User: What surface does the binder cover on this pentapeptide repeat-containing protein from Sphingomonas sp. ID1715?

Target sequence: MALALGGKAARDEWSASRQGWITNGEPRVELESLAFSGEDLRGFDFSRCRFNHCEFKSCDLRDVDFSQSIFRDCDLSGSNIKGASFYLADLAHDKNVLVGLRFDQTTNMELN

Starting binder, a 68-residue minibinder: NPPSINDLSPGDRAIISDLVEQAKAAIFEAAKGDFSLIMRLFKKAYRIRDRGDIEGMRRHLAEVRALI

Predicted structure:
């Protein structure tokens, strides 16, 4: 499964792949040690993922769907999360780095 | 049996939903960009909502507003 990084074309390709996984009943996609830092990931469907040791440093994460995702030892520092959804997401892992985030009332903070 | 928002009348569910919306706005104003505080205040608000605890929500909202 190819993880597309950055841009509209990459987003569309990733979203199509996600639909196939959801249809096959995949509970969560495991994403290990990926570095997205500095990327434009706006609108990506990252719902129901488990991120282990991933970097989202200084990313544009506006309108990203992180709902029901689990973050373990991830660095989101400096990213823009306006409009992103963390609905039932788990950010509580103590090694997550969540400093310098740009957020507002459009960010869904109904965490798990 | 533990208390739940599902035990509330439709009128009381409307009341607690309105209080939650007020709490959301107050949390963003009070936290002043502190994401850890945002997470803590939102988690508490939603736990109170899920219990159906209207008076607990009023108290939480007052506490958040006092931080402004």
């Amino acid at each position: 499964m190819a993880l597309a990084l950055g841009g509209k074309a990459a987003r569309d390709e990733w979203s199509a792949s996600r639909q196939g996984w959801i249809t096959n009943g995949e509970p969560r996609v495991e994403l290990e040690s990926l570095a997205f830092s500095g990327e434009d990931l706006r609108g990506f469907d990252f719902s129901r993922c488990r991120f282990n040791h991933c970097e989202f440093k200084s990313c544009d994460l506006r309108d990203v769907d992180f709902s029901q995702s689990i973050f373990r030892d991830c660095d989101l520092s400096g990213s823009n999360i306006k409009g992103a959804s963390f609905y039932l997401a788990d950010l509580a892992h103590d090694k997550n780095v969540l400093v310098g985030l740009r957020f507002d009332q459009t960010t869904n903070m109904e965490l798990n | 049996n533990p208390p739940s928002i599902n035990d509330l009348s439709p009128g009381d569910r409307a009341i607690i939903s309105d209080l939650v919306e007020q709490a959301k706005a107050a949390i963003f104003e009070a936290a002043k960009g502190d994401f850890s505080l945002i997470m803590r205040l939102f988690k508490k608000a939603y736990r109170i909502r899920d219990r159906g605890d209207i008076e607990g929500m009023r108290r939480h909202l007052a506490e958040v507003r006092a931080l402004i």

Model: It covers a largely hydrophobic set of target loop residues: Ile81, Leu91, Leu98, Leu101, Phe103, Met109 and Leu111, along with polar Asp104, Gln105 and Glu110. The binder meets them mainly with its second helix. All structures and outcomes here come from a computer model's assessment of the interface, not from measurement.

User: What does F28I do? The binder's Phe28, on helix 1, lies against the target's Phe103, Asp104 and Gln105.

Model: It ranks lower than the start, and the model cannot place it reliably. Branched isoleucine may fit this partly polar edge poorly.

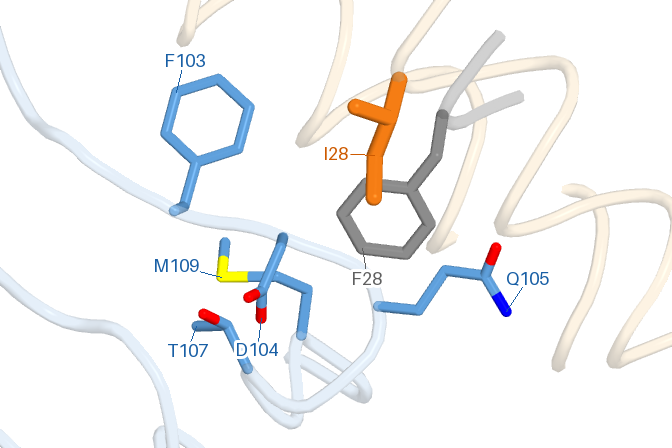
F28I beside the target's Phe103, Asp104 and Gln105, with the old side chain gray, the new one orange and target residues blue. These views use one predicted model apiece and draw its polar contacts as dashes; the text counts only contacts that most of the models share.

User: On helix 2, Met39 touches the target's Leu91, Leu98 and Leu111. What about M39W?

Model: The calculation disfavors it and finds no dependable pose. A rigid indole is probably too bulky where methionine can bend between the leucines.

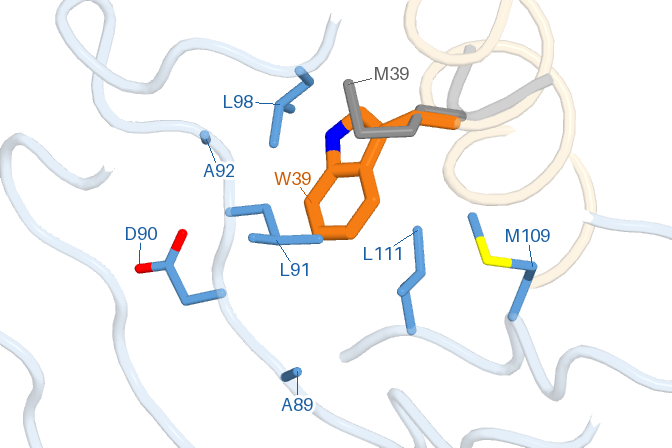
M39W among the target's Leu91, Leu98 and Leu111.

User: And K43F, where the helix 2 lysine rests on the target's Leu111?

Model: That candidate is predicted to bind far worse. Its placement is uncertain, so contacts offer no explanation, but a nearby leucine is evidently no guarantee that an aromatic ring suits.

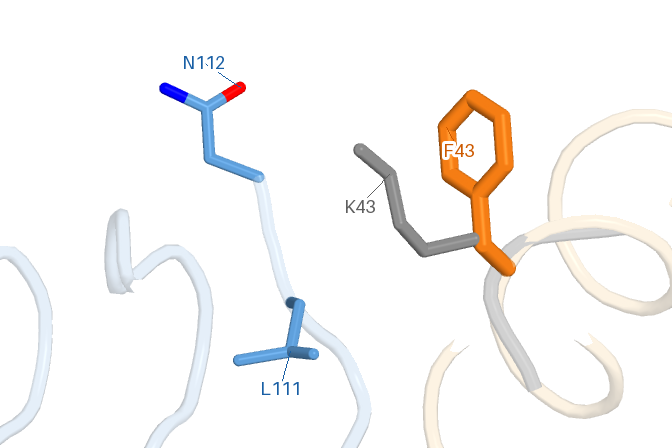
K43F, overlaid on the earlier design's pose, near the target's Leu111 and Asn112.

User: How does A26V/S36Q fare? Neither Ala26 on helix 1 nor Ser36 on helix 2 steadily touches the target.

Model: The pair ranks higher and becomes the working design. Val26 still makes no steady contact, and Gln36 only grazes the target's Leu98. That explains little, and neither swap can be credited alone.

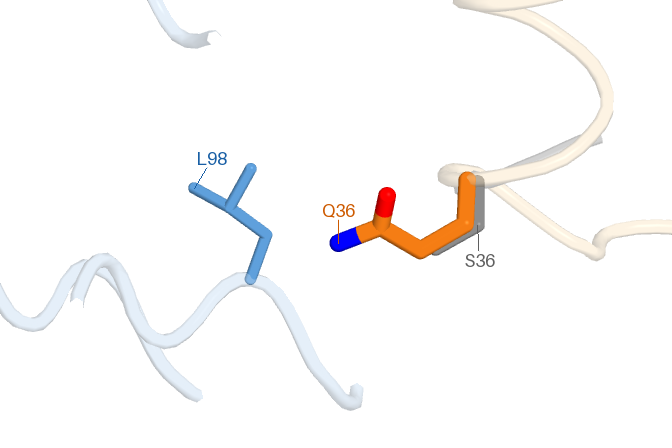
S36Q beside the target's Leu98.

User: Ile38, on helix 2, sits against the target's Phe103 and Met109. What happens with I38A?

Model: Predicted binding is far better, so the swap joins the working design. Ala38 keeps Phe103, while the binder's Phe28 now reaches Met109. The smaller side chain probably lets the helix settle closer against these large target residues.

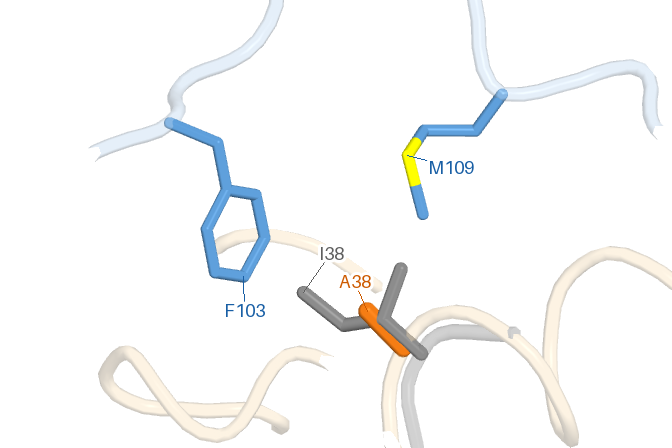
I38A facing the target's Phe103 and Met109.

User: What about F35M? Phe35, on helix 2, contacts the target's Ile81, Leu91, Leu98, Leu101, Phe103 and Met109.

Model: It is disfavored by the calculation. Methionine loses Leu91 while keeping the rest, suggesting that a slim chain fills this hydrophobic pocket less completely than a phenyl ring.

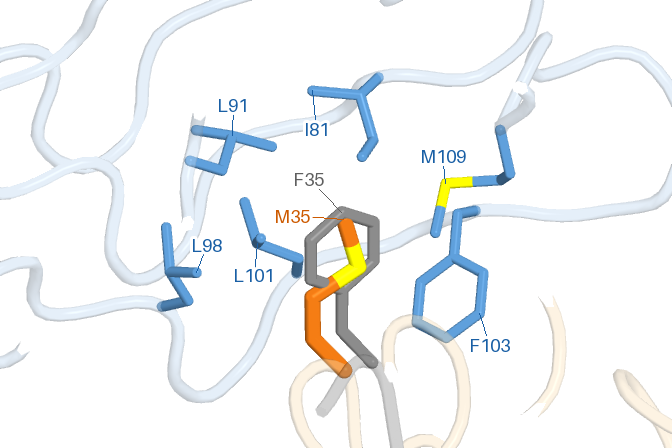
F35M amid the target's Ile81, Leu91, Leu98, Leu101, Phe103 and Met109.

User: Tyr46, farther along helix 2, leans on the target's Glu110. How does Y46L compare?

Model: It ranks far lower. Leucine still touches Glu110, the binder's Lys24 gains a salt bridge to that glutamate, and Ala38 reaches the target's Met109. These additions apparently cannot replace tyrosine's broad ring and polar tip.

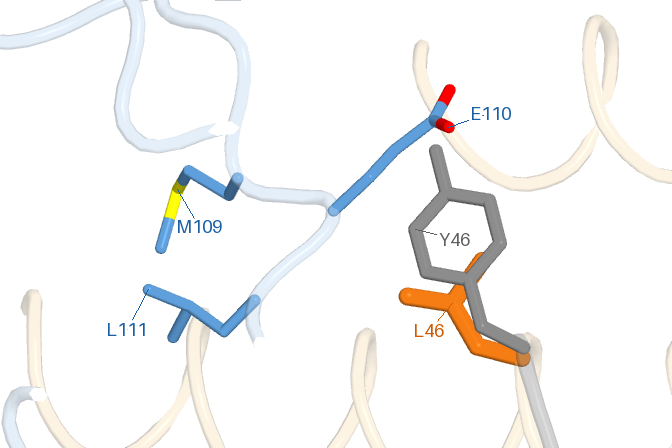
Y46L near the target's Met109, Glu110 and Leu111.

User: What if Phe35, in its hydrophobic pocket, grows through F35W?

Model: The calculation strongly disfavors that. Tryptophan keeps the old partners and adds the target's Phe86, and Ala38 reaches Met109, but the binder's Met39 loses Leu91. The larger ring may crowd the surrounding packing.

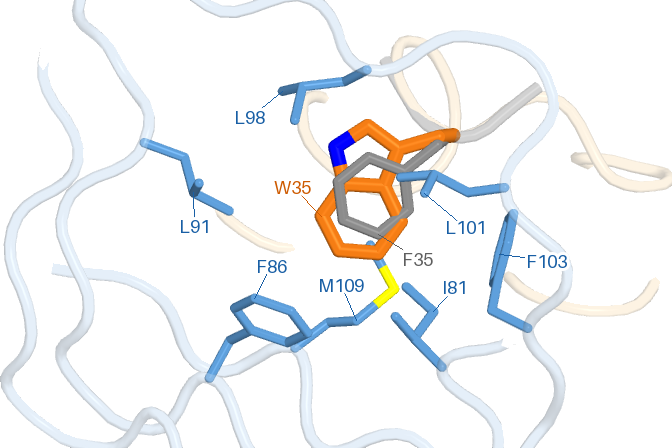
F35W with the target's Ile81, Phe86, Leu91, Leu98, Leu101, Phe103 and Met109.

User: And M39A, trimming the methionine that lies among the target's leucines?

Model: The ranking is about the same, so Met39 stays. Alanine merely brushes the target's Met109 and Leu111, while Ala38 picks up Met109. Given the tryptophan result, this position seems to tolerate losing bulk better than gaining it.

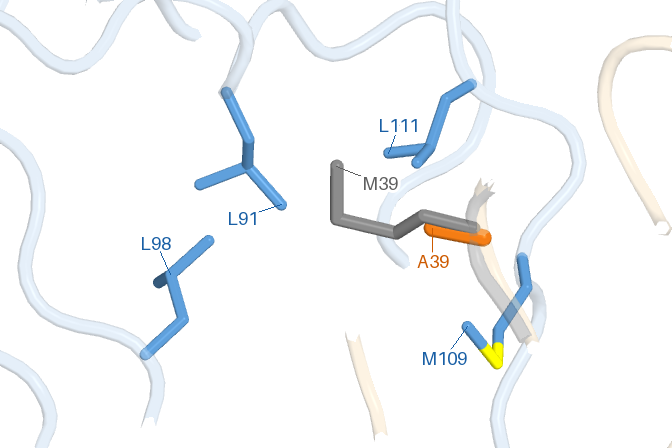
M39A near the target's Leu91, Leu98, Met109 and Leu111.

User: Phe42, on helix 2, presses on the target's Met109. What does F42Y do?

Model: It is predicted to bind worse. Tyrosine retains Met109, which gains contact with the binder's Ala38 but loses Phe28. The added hydroxyl may be awkward in these nonpolar surroundings.

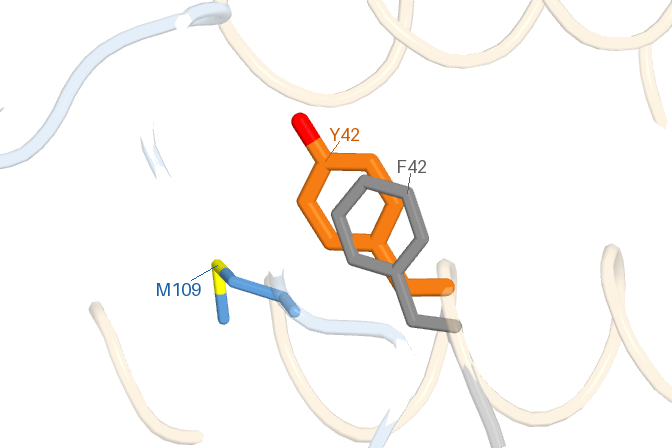
F42Y against the target's Met109.

User: What about D34L/A38V? Asp34, in the binder's loop, skims the target's Phe103, and Ala38 rests on it.

Model: This candidate ranks far lower, with no trustworthy pose. Valine might restore the crowding suspected with isoleucine, or losing aspartate might unsettle the start of helix 2. The two effects cannot be separated.

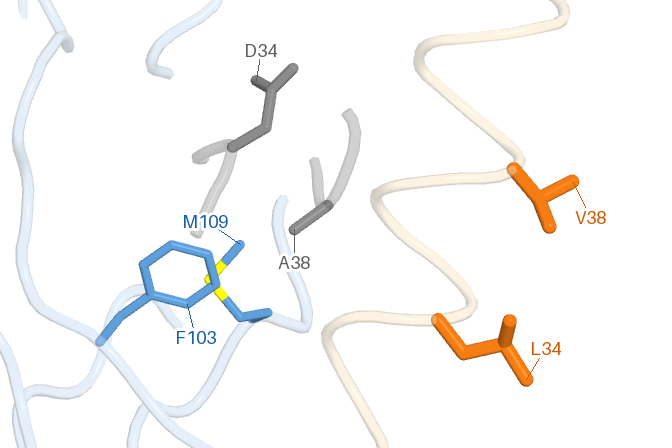
D34L/A38V, overlaid on the earlier design's pose, near the target's Phe103 and Met109.

User: Phe28 now touches the target's Phe103, Asp104, Gln105 and Met109. How does F28S fare?

Model: The calculation favors it, and it is carried into the working design. Serine stays against Asp104 and Gln105 and hydrogen-bonds to the Gln105 backbone, while Ala38 takes up Met109. A small polar group likely suits this edge, making a bond that neither a phenylalanine nor an isoleucine side chain can.

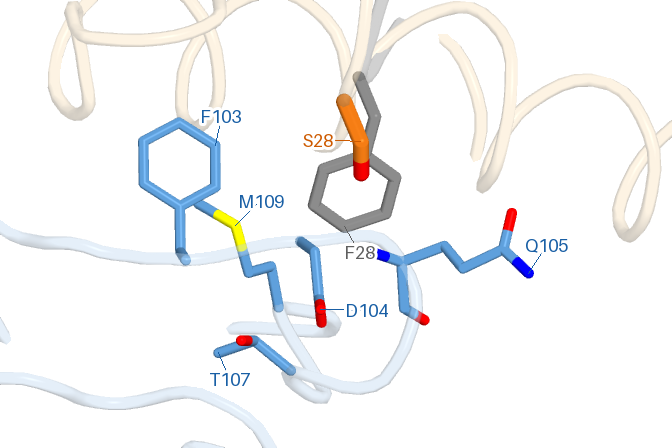
F28S beside the target's Phe103, Asp104, Gln105 and Met109.

User: With Ala38 against the target's Phe103 and Met109, what does A38Q do?

Model: Predicted binding is far worse, and the model settles on no reliable arrangement. Glutamine probably pushes a long, polar side chain into a tight, greasy space.

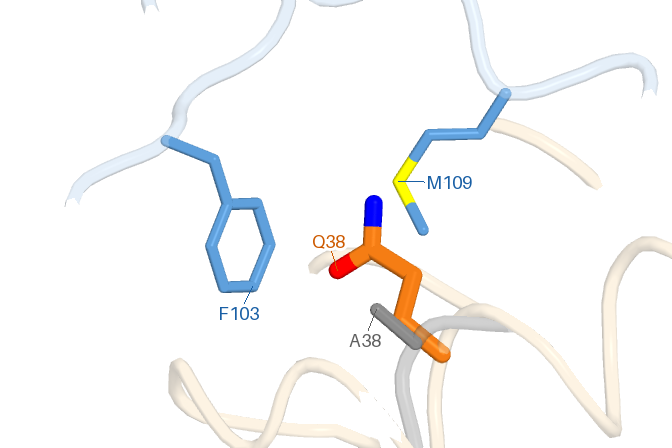
A38Q facing the target's Phe103 and Met109.

User: Phe35 still has the same pocket partners. How does F35W fare alongside Ser28?

Model: It ranks far lower here too. Tryptophan again adds the target's Phe86, but the binder's Met39 now loses Leu98 and Met109. In both backgrounds, the extra reach seems to cost neighboring packing.

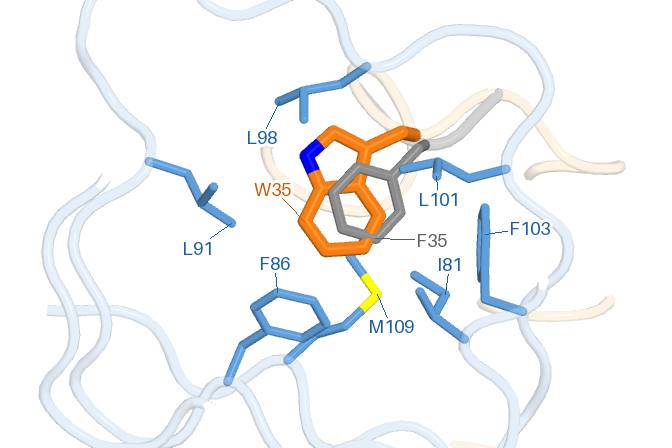
F35W in the Ser28 design, with the target's Ile81, Phe86, Leu91, Leu98, Leu101, Phe103 and Met109.

User: And Q36E, where the glutamine just grazes the target's Leu98?

Model: The calculation sees little difference, so Gln36 remains. Glutamate lies more fully against Leu98, yet this peripheral site seems indifferent to the added charge.

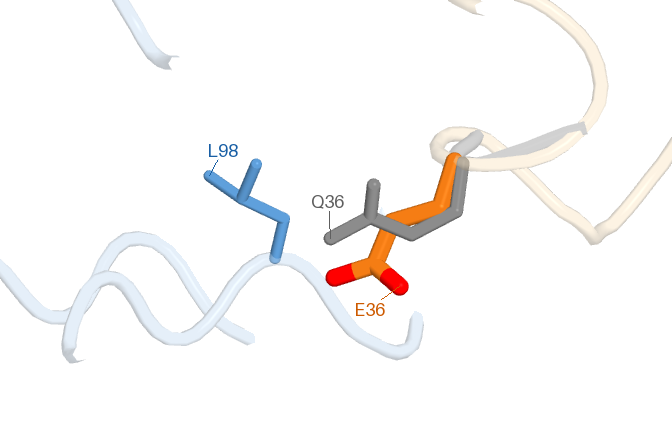
Q36E beside the target's Leu98.

User: What does Y46H make of the tyrosine's contact with the target's Glu110?

Model: It is strongly disfavored by the calculation. Histidine still touches Glu110, as leucine does, so contact alone is insufficient. Tyrosine's size and reach may be what count, though no hydrogen bond from it is evident.

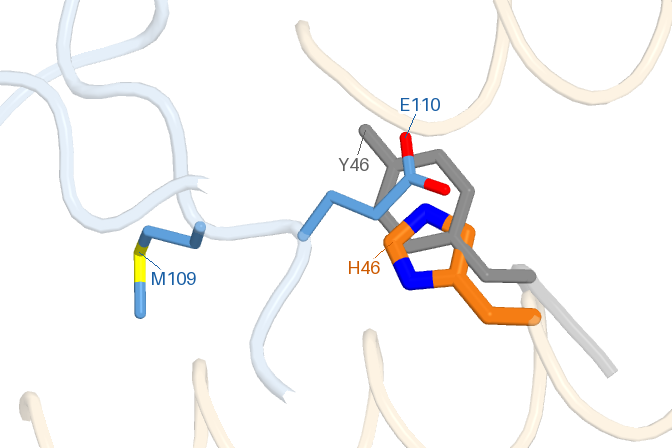
Y46H near the target's Met109 and Glu110.

User: Gly33, in the binder's loop, has only a glancing contact with the target's Phe103. What about G33I?

Model: That ranks lower. Isoleucine only brushes the target's Leu101 and Phe103, and the turn may need backbone angles that glycine adopts more easily.

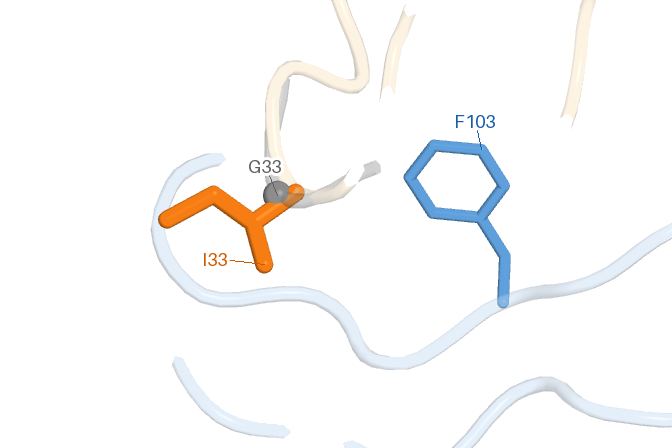
G33I near the target's Phe103.

User: How does F35I/Y46R do, changing both the pocket phenylalanine and the tyrosine on the target's Glu110?

Model: It is predicted to bind far worse, and its pose is uncertain. Arginine could in principle pair with glutamate, but both positions lose rings whose other replacements also rank lower. Either swap or both may be responsible.

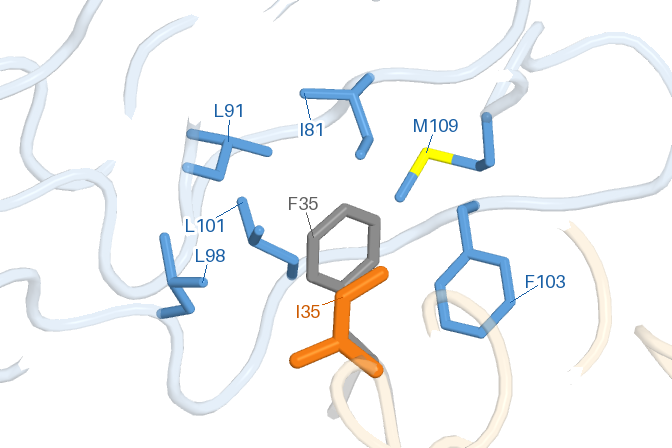
F35I amid the target's Ile81, Leu91, Leu98, Leu101, Phe103 and Met109.

User: Arg49, on helix 2, forms a salt bridge with the target's Glu110. What happens with R49F?

Model: The calculation disfavors it. Phenylalanine makes no steady target contact, and although the binder's Lys43 regains Leu111, that apparently does not repay the lost charge pairing.

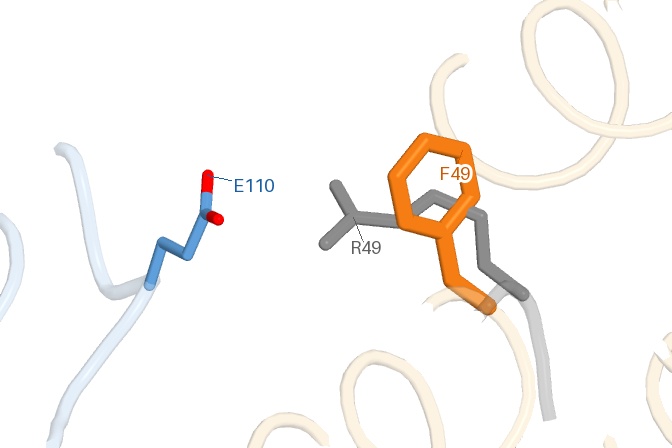
R49F near the target's Glu110.

User: Which design comes out best overall?

Model: The one carrying A26V/F28S/S36Q/I38A. It is predicted to bind far better than the start, with a confidently modelled interface.

Final sequence: NPPSINDLSPGDRAIISDLVEQAKAVISEAAKGDFQLAMRLFKKAYRIRDRGDIEGMRRHLAEVRALI

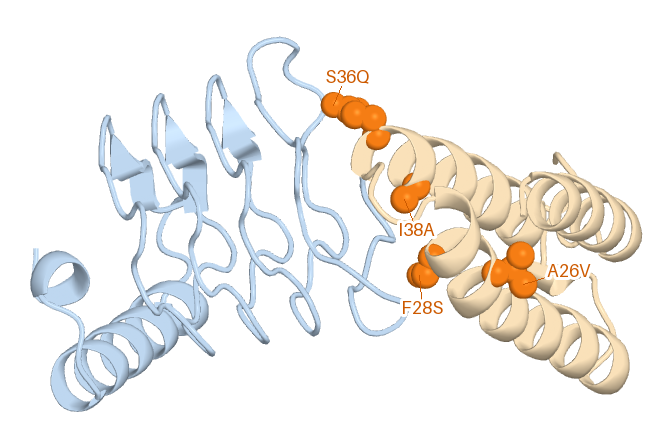
The final complex, with the target pale blue, the binder pale orange and side chains that differ from the start as orange spheres.

User: So what does this target want from a binder?

Model: The predictions favor a hydrophobic helix face with carefully sized side chains. Phe35 fills the target's pocket between Ile81, Leu91, Leu98, Leu101, Phe103 and Met109, outranking both methionine and tryptophan. Small Ala38 leaves room for the target's Phe103 and Met109, and Phe42 covers Met109 better without a hydroxyl. Position 39 accepts methionine or alanine.

At the edges, they favor small, polar Ser28 bonding to the target's Gln105 backbone, and Tyr46 with positively charged Arg49 against its Glu110. They argue against tryptophan at 39, larger side chains at 38, phenylalanine at 43 or 49, smaller replacements for Tyr46, and isoleucine in place of the loop's Gly33. Extra contacts alone do not raise the ranking, and how well each side chain fits appears to matter more.